User: How can a nanobody grip a site where oily side chains from helices and strands lie among loops carrying charged groups?

Advisor: It has to cover nonpolar surface without crowding it or stranding a charge away from water. The target here is a putative bacterial UDP-binding protein. All structures and binding effects that follow are computed, and none has been measured.

User: These are the sequences, with the nanobody numbered sequentially along its chain.

Target: MINATVPLVLGIAYKRDIDDVRESPSVLVMELLRNWGADISYSDPHVQTFPVMREHSFDLSSVPLSPETLAQQDAVLLLTDHTHFDYEMIAEHASLLIDTRGVYRRLGITLPTA

Starting nanobody: DVQLVESGGGLVQAGGSLGLSCAASGTSANFDTVGWYRQAPGKQREMVATSFSERFPFYADSAKGRFTISRDNAKNTVYLQMNSLKPEDTAVYYCNYLDLEGGHGLDEYWGQGTQVTVSS

Folding the sequences together gives this model.
């Protein structure tokens, strides 16, 4: 039995600041991570419950963000860069933060290197 | 047009090591995930090792502790170092690249495969 890797996905909407997950690359990444054996969760202020979809199925609801929830994750994956995220708090408390959108560079916040 | 070229496969005795590489050419696209899959005769293709970004690898139980995935983004190349090889590792190994920056979904690319044969 493999040990579960616990990634938290930030943002599952198709793009910034909307609640539409149709054709979202974030959802496709969530499926890949699940197939790879990850025990995933997500946080999205616009999508409180993962919607019923024909092609994608997750029994998940949005996780509220806190220093505790961020620190509990093996990785935090920023996939949709909603403006309402507290980017400084996320960077401070995530043990591994992967920014696919380049938002921290635009904010002038230097993330730890490997 | 993206082309993936695997190399490094071959015949090795049990307990030995091989290093595989897979270079992407034909574009300067950045790939969000890279990975290695394998397929033995009569079996389904299975994930061996993947890397989300540079820093978040996943390994199949059969590979954990023996195989190491790495990547060189400047060269668009992914590597698989395989140590302590066993006969059950015999398979065709395929590299896989995914690009999330496609307009309406994931762009997925596969290599043609390289044979790894581990003799007892």
């Amino acid at each position: 039995m493999i040990n579960a890797t616990v990634p938290l996905v930030l943002g599952i909407a198709y793009k910034r600041d909307i609640d539409d997950v149709r054709e979202s690359p974030s959802v496709l990444v969530m499926e890949l991570l699940r197939n790879w054996g990850a025990d995933i969760s997500y946080s999205d202020p616009h999508v409180q419950t993962f919607p019923v979809m024909r092609e994608h199925s997750f029994d998940l609801s949005s996780v509220p963000l806190s220093p505790e929830t961020l620190a509990q994750q093996d990785a935090v994956l920023l996939l949709t860069d909603h403006t309402h995220f507290d980017y400084e708090m996320i960077a401070e408390h995530a043990s591994l933060l992967i920014d696919t959108r380049g938002v921290y560079r635009r904010l002038g916040i230097t993330l730890p290197t490997a | 047009d993206v082309q993936l070229v695997e190399s490094g496969g071959g015949l090795v005795q049990a307990g030995g090591s091989l290093g595989l590489s897979c270079a992407a050419s034909g574009t300067s696209a950045n790939f969000d995930t890279v990975g290695w899959y394998r397929q033995a005769p009569g079996k389904q293709r299975e994930m061996v090792a993947t890397s989300f970004s540079e820093r978040f690898p996943f390994y199949a139980d059969s590979a954990k502790g023996r195989f190491t995935i790495s990547r060189d983004n400047a060269k668009n190349t992914v590597y698989l170092q395989m140590n302590s090889l066993k006969p059950e590792d015999t398979a065709v190994y395929y590299c896989n690249y995914l690009d999330l920056e496609g307009g309406h979904g994931l762009d997925e690319y596969w290599g043609q495969g390289t044979q790894v044969t581990v003799s007892s």

What does Ser53Gly + Phe58Asn + Gly105Leu do to this binder?

Advisor: In CDR2, Ser53 rests on target Ile98, and Phe58 lies against target Thr5, Leu33, Trp36 and Ala38. Gly105 in CDR3 has no regular partner. The design ranks far lower, with no reliable placement on the target. Losing a ring from a largely nonpolar patch is a plausible cause, though the changes cannot be separated.

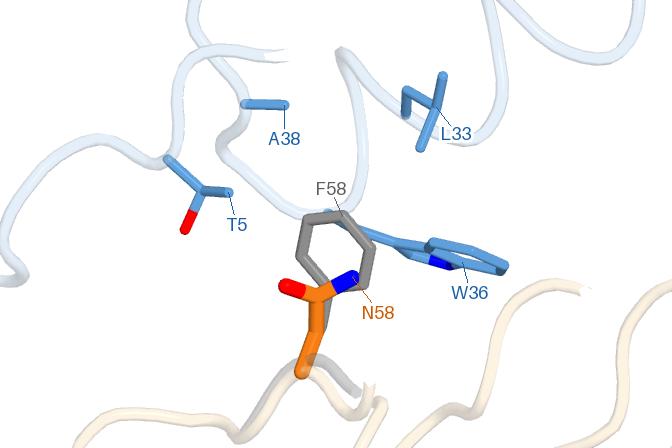
Phe58Asn is overlaid on the earlier pose near target Leu33 and Trp36, with the old side chain gray, the new one orange and target residues blue. Each close-up shows one of several predicted models, with close polar atoms joined by dashes; a bond that most other predictions lack is treated as absent in the text.

User: What about Phe52Leu alone?

Advisor: This CDR2 ring touches target Val29, Ile98 and Thr100. The change is predicted to be neutral. Leucine keeps only the Ile98 contact, so a smaller hydrophobic group seems sufficient. The starting design remains the parent sequence, on which further changes are made.

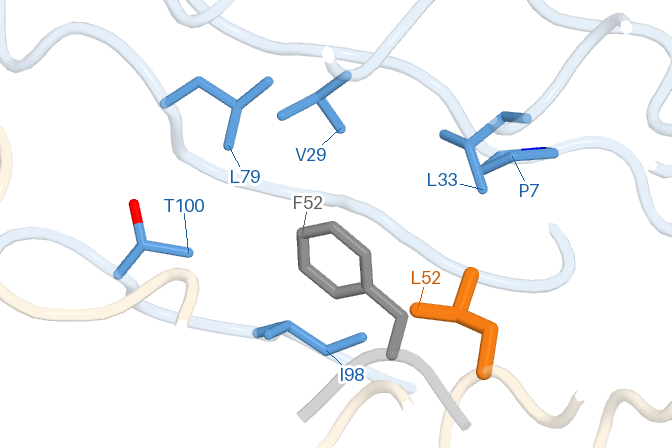
Phe52Leu is shown with target Val29, Ile98 and Thr100.

User: And Glu54Pro + Leu100Phe + Gly102Asp?

Advisor: Leu100 in CDR3 meets target Val29, while Glu54 and Gly102 have no lasting contacts. Predicted binding is stronger, and this becomes the parent sequence. Phe100 spreads across target Val29, Leu79, Thr100 and Arg101, Asp102 forms a salt bridge with target Arg106, and Pro54 grazes target Ala114. The binder's Glu101 also gains a backbone hydrogen bond to target Arg101. Broader nonpolar cover and charge pairing could both contribute.

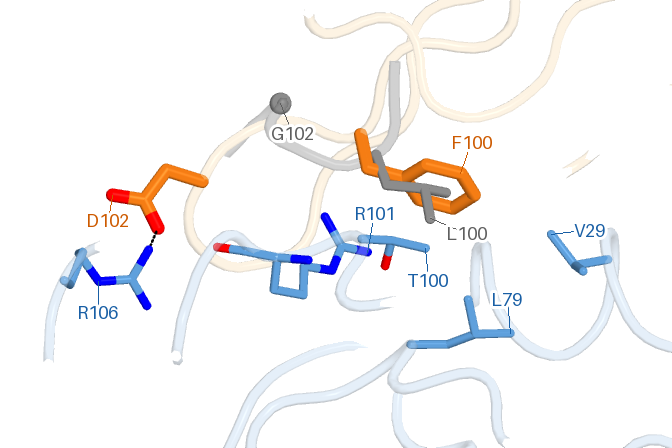
Leu100Phe and Gly102Asp appear near target Val29, Leu79 and Arg106, with the old binder overlaid on the new pose.

User: How does Arg55Met + Phe56Leu + Phe58Gln fare?

Advisor: Arg55 hydrogen-bonds to the backbone of target Ser95 and leans on Leu96 and Ala114. Phe56 covers target Thr5, Pro7, Ala75, Leu77, Leu96 and Ile98, and Phe58 sits by target Trp36. Computed binding goes down sharply, leaving no trustworthy pose. Giving up both rings and a hydrogen-bonding side chain probably strips away too much of the CDR2 surface.

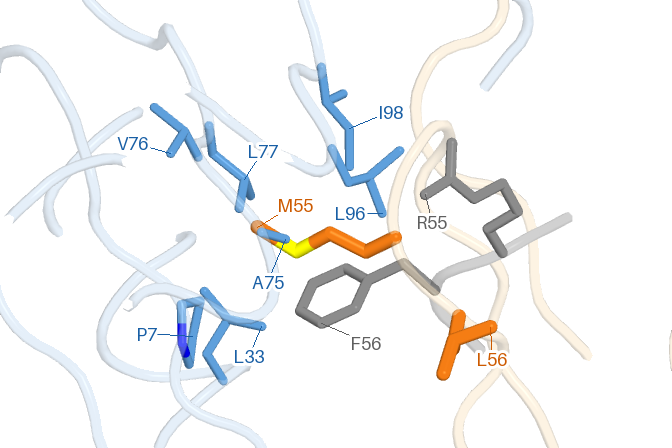
Phe56Leu and Arg55Met are overlaid on the earlier pose near target Pro7, Leu96 and Ile98.

User: What happens with Pro57Val?

Advisor: Pro57 lies between those rings without a steady contact of its own. The design ranks higher and is the new parent sequence. Valine only brushes target Ile2, Asn3 and Ala4, which explains little. Removing proline's backbone constraint may let its neighbours settle better.

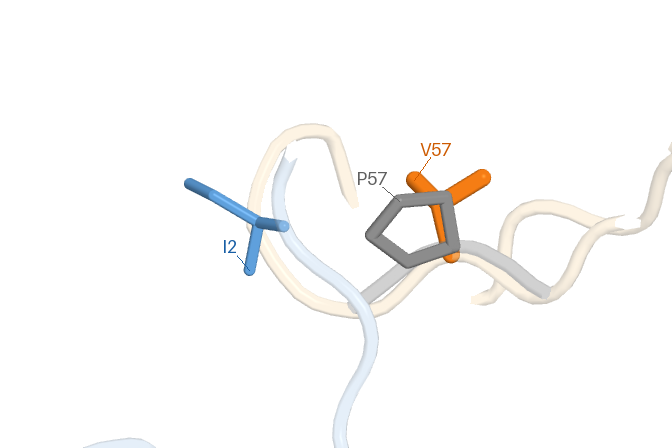
Pro57Val is shown beside target Ile2.

User: What of Ser53Glu + Arg55Lys + Tyr59Asp?

Advisor: Ser53 now touches target Ile98 and Ala114, hydrogen-bonding to the latter's backbone. Arg55 contacts target Leu96 and makes a backbone-to-backbone hydrogen bond with Ala114, while Tyr59 skims target Met1 and Asn3. Predicted binding is much weaker. Glu53 loses Ala114, Lys55 loses Leu96, and CDR3 gives up several contacts with target Arg101. A larger, charged side chain against Ile98 may be part of the cost.

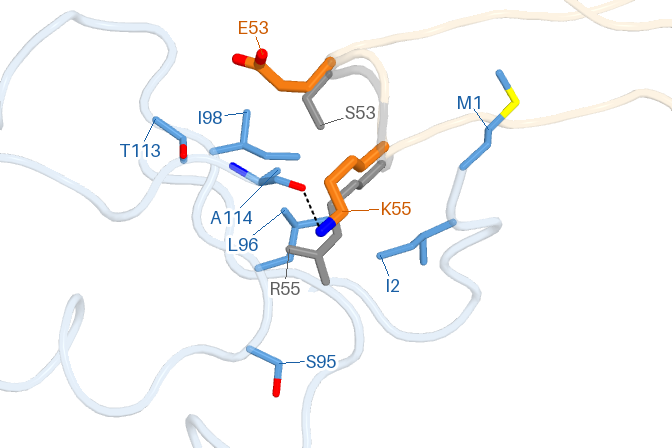
Arg55Lys and Ser53Glu are shown with target Leu96, Ile98 and Ala114.

User: How about Phe31Tyr + Thr33Ile + Gly103Asp?

Advisor: Phe31 and Thr33 in CDR1 have no persistent partners in the parent sequence, and Gly103 only grazes target Asp81 and Arg101. The combination is predicted to be beneficial and is carried forward. Tyr31 meets target Gly102, Ile33 lightly touches target Val29, and Asp103 brushes target Lys15 and Arg101. Extra cover and an acid near basic residues may both help. The binder's Asp102 loses its salt bridge, so that pairing appears dispensable.

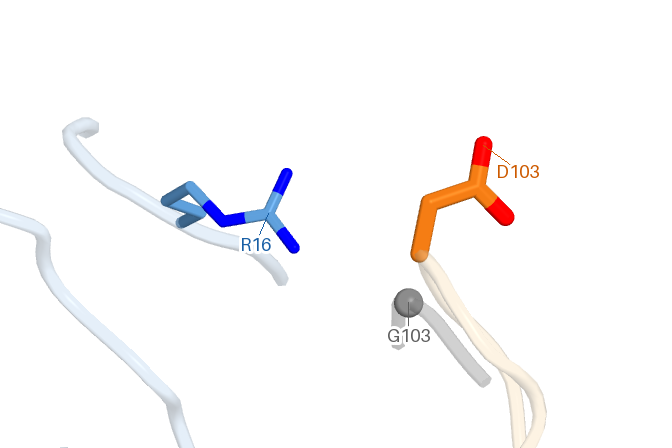
Gly103Asp is shown near target Arg16.

User: What does Phe100Asp do by itself?

Advisor: The ring spans target Pro25, Val29, Leu79, Thr100 and Arg101. Computed binding goes down. Aspartate hydrogen-bonds to target Thr100 and forms a salt bridge with target Arg101, but leaves Pro25, Val29 and Leu79. The new polar bonds, which must compete with water, apparently do not repay the lost hydrophobic contact.

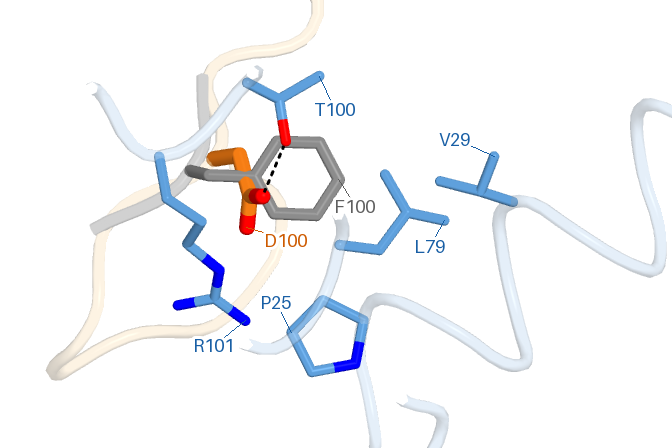
Phe100Asp is shown with target Val29, Leu79, Thr100 and Arg101.

User: And Thr50Ile + Phe100Ser + Asp103Leu?

Advisor: Thr50 sits against target Trp36, Phe100 covers the patch just described, and Asp103 is loosely beside target Lys15 and Arg101. This design ranks far lower, and its placement is uncertain. Serine cannot cover what the ring does, which fits the aspartate result, though the other changes may add to the loss.

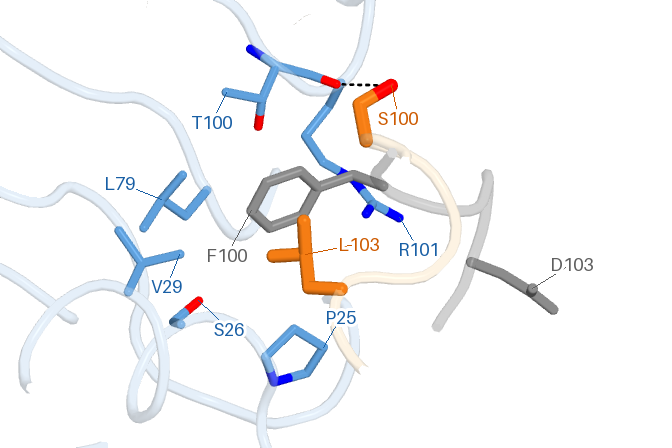
Phe100Ser and Asp103Leu are shown with target Val29, Leu79 and Arg101.

User: What comes of Thr50Met + Ser53Met?

Advisor: Both original residues are small, with Thr50 at target Trp36 and Ser53 at target Ile98 and Ala114. The pair is predicted to be strongly deleterious. Met50 adds a contact with target Leu32, but Met53 loses Ala114 and its hydrogen bond, and the binder's Phe52 leaves target Leu33 and Trp36. The longer side chains may disturb a close fit.

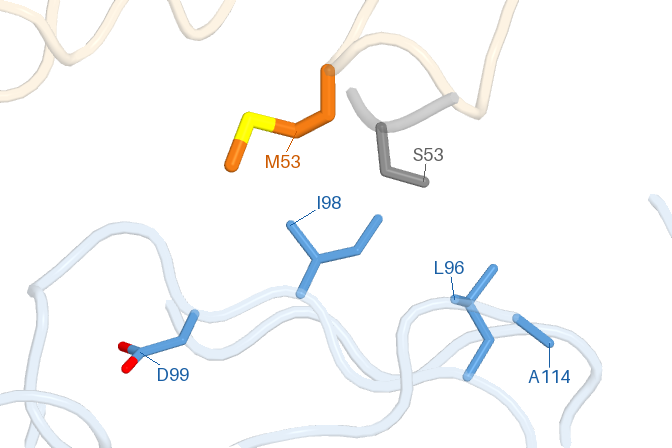
Ser53Met is shown with target Leu96, Ile98 and Ala114.

User: Where does Arg55Tyr + Phe58Met + Leu106Pro land?

Advisor: Arg55 lies along target Leu96 and Ala114, Phe58 meets target Leu33, Trp36 and Ala38, and Leu106 touches target Pro25 and Leu28. Predicted binding is weaker. Tyr55 and Pro106 keep those partners, but Met58 contacts target Leu32 and Trp36 in a shifted pose. The binder's Met47, Thr50 and Phe52 all leave Trp36, suggesting that the ring at 58 helps seat this face.

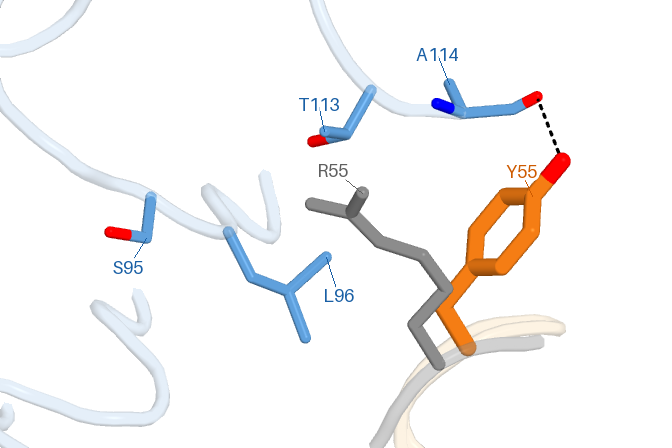
Arg55Tyr is shown with target Leu96 and Ala114.

User: What about Arg55Lys + Phe56Glu?

Advisor: Arg55 holds target Leu96 and Ala114, and Phe56 covers target Pro7, Ala75, Leu77, Leu96 and Ile98. The design ranks lower. Lys55 has no stable contact, Glu56 merely hydrogen-bonds to target Thr5, and the binder's Ser53 lets go of target Ala114. A carboxylate is probably a poor substitute on so nonpolar a surface.

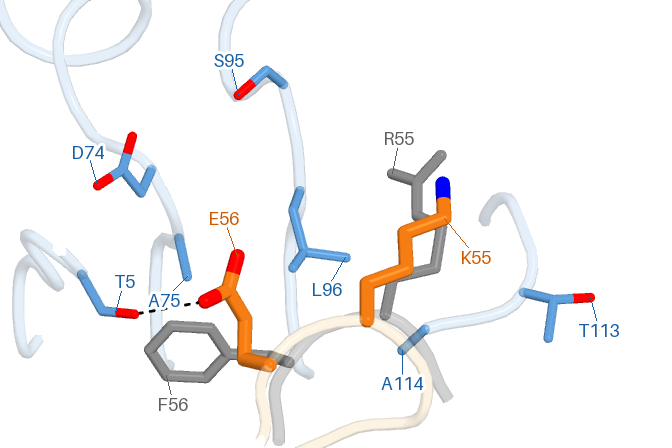
Phe56Glu and Arg55Lys are shown with target Thr5, Ala75, Leu96 and Ala114.

User: And Ser53Arg + Glu101Asp + Gly105Pro?

Advisor: Ser53 is tucked against target Ile98 and Ala114. Glu101 makes its backbone hydrogen bond with target Arg101, and Gly105 skims target Pro25 and Arg101. Computed binding goes down steeply. Arg53 ends up near the like-charged target Arg105, Asp101 loses the hydrogen bond, and Pro105 just grazes Pro25. The binder's Arg55 also loses its backbone bond to target Ala114. Repulsion and a poorer loop fit are both plausible causes.

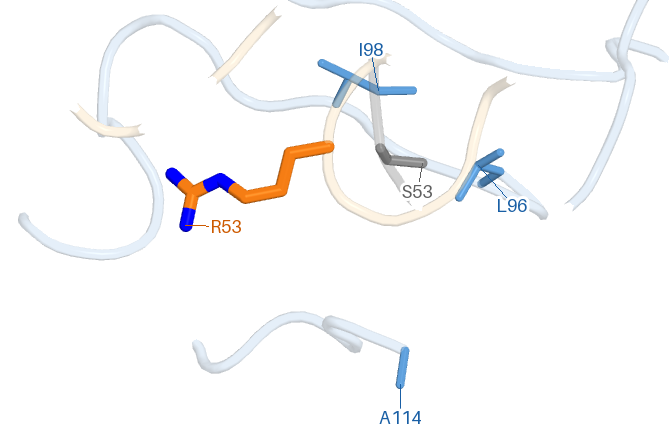
Ser53Arg is shown with target Leu96, Ile98 and Ala114.

User: How does Ile33Thr + Pro54Ser + Arg55Lys compare?

Advisor: Ile33 brushes target Val29, Pro54 rests on target Ala114, and Arg55 engages target Leu96 and Ala114. These changes are predicted to be deleterious. Thr33 has no steady partner, Ser54 hardly reaches Ala114, and Lys55 keeps only Leu96. Both Ser53 and position 55 of the binder lose their hydrogen bonds to Ala114, so retaining a positive charge does not seem enough to hold this loop.

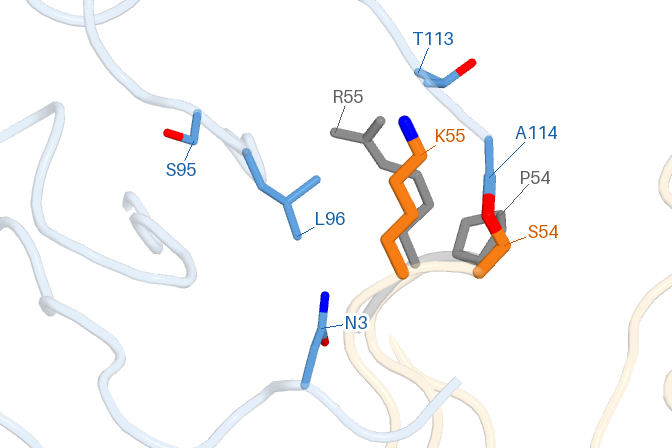
Arg55Lys and Pro54Ser are shown with target Leu96 and Ala114.

User: What does Phe52Leu + Asp99Ile give?

Advisor: Phe52 now contacts target Val29, Leu33, Trp36 and Leu77, while Asp99 has no consistent target contact. Predicted binding is stronger, making this the parent sequence. Leu52 keeps Leu33 and Leu77, and Ile99 still lacks a partner. The binder's Tyr31 and Val57 gain target Ile98 and Met1 respectively, as other contacts lapse. Phe52Leu alone is neutral in the starting design, so either Ile99 or the altered surroundings may matter; the contacts do not settle it.

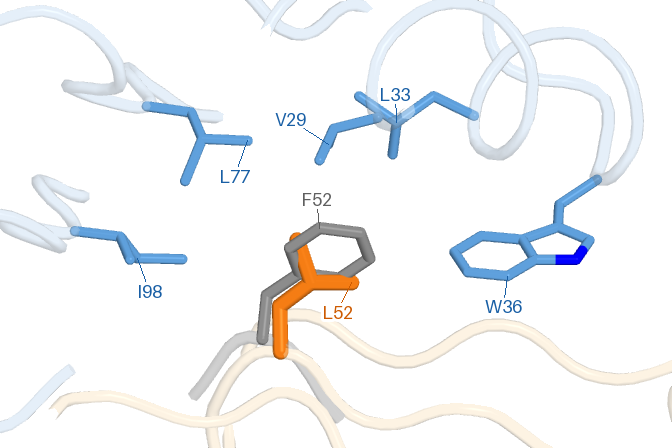
Phe52Leu is shown with target Leu33, Trp36 and Leu77.

User: What about Pro54Lys + Phe58Trp + Phe100Asp?

Advisor: Pro54 lightly touches target Met1 and Ala114, Phe58 sits against target Leu33, Trp36 and Ala38, and Phe100 covers target Val29, Leu79 and Thr100. The design ranks much lower, without a dependable pose. Phe100Asp is already unfavorable alone in an earlier parent sequence. The bulkier tryptophan or the added lysine may compound that.

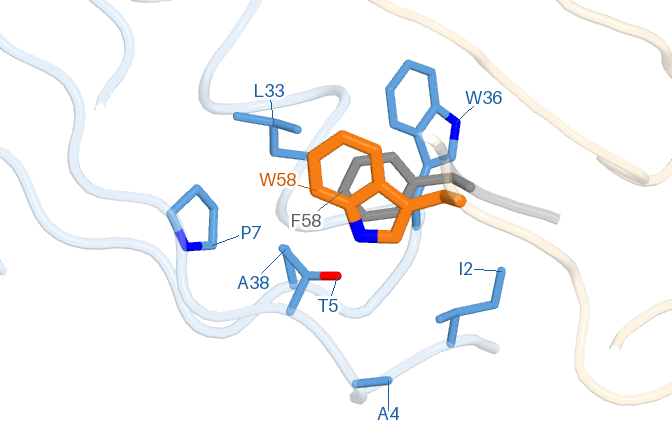
Phe58Trp is shown with target Leu33, Trp36 and Ala38.

User: And Leu52Pro + Ser53Ile?

Advisor: Leu52 touches target Leu33 and Leu77, and Ser53 retains target Ile98 and its hydrogen bond to Ala114. Computed binding goes down. Pro52 meets target Leu33 and Trp36, while Ile53 moves to target Pro7 and Ala75. The binder's Phe56 loses Pro7, and its Arg55 loses Ala114. Isoleucine seems to intrude on the ring's space, though proline could also reshape the loop.

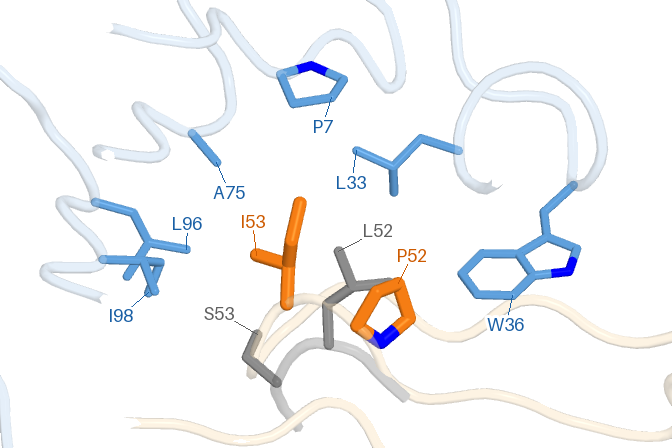
Ser53Ile and Leu52Pro appear near target Pro7, Leu33 and Ala75, with the old binder overlaid on the new pose.

User: What does Tyr59Leu do?

Advisor: Tyr59 lies against target Met1. Predicted binding is essentially unchanged, and the parent sequence stays. Leucine makes no lasting contact, which suggests that this one contributes little.

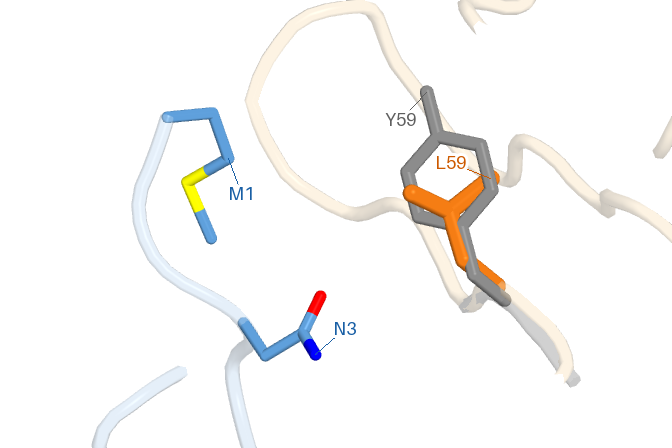
Tyr59Leu is shown with target Met1 and Asn3.

User: Which design ranks highest overall?

Advisor: The one carrying Phe31Tyr + Thr33Ile + Phe52Leu + Glu54Pro + Pro57Val + Asp99Ile + Leu100Phe + Gly102Asp + Gly103Asp. It ranks far higher than the start, and its interface is predicted with confidence.

Its sequence: DVQLVESGGGLVQAGGSLGLSCAASGTSANYDIVGWYRQAPGKQREMVATSLSPRFVFYADSAKGRFTISRDNAKNTVYLQMNSLKPEDTAVYYCNYLIFEDDHGLDEYWGQGTQVTVSS

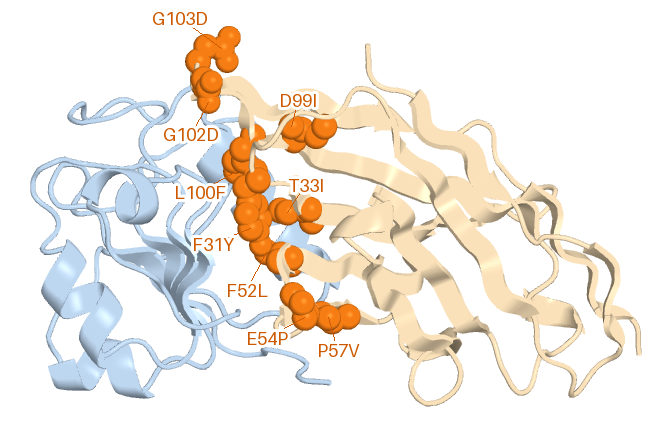
The final complex shows the target in pale blue, the binder in pale orange and side chains that differ from the start as orange spheres.

User: So what does this target want from a binder?

Advisor: The predictions favor broad hydrophobic cover from CDR2 and CDR3. Binder Phe56 covers target Pro7, Ala75, Leu96 and Ile98. Binder Phe58, Met47 and Thr50 gather around target Trp36, and binder Phe100 covers target Val29 and Leu79. Only position 100 among these is tested alone, and there a salt bridge fails to replace the ring.

They also favor a small serine at binder position 53 and arginine at 55, both hydrogen-bonded to target Ala114, with valine preferred over proline at 57. Binder positions 52 and 59 accept leucine or an aromatic ring.

The changes to avoid are polar replacements for the rings at 56, 58 and 100, and bulkier residues at 50 and 53. Except at 100, that advice rests on combined changes.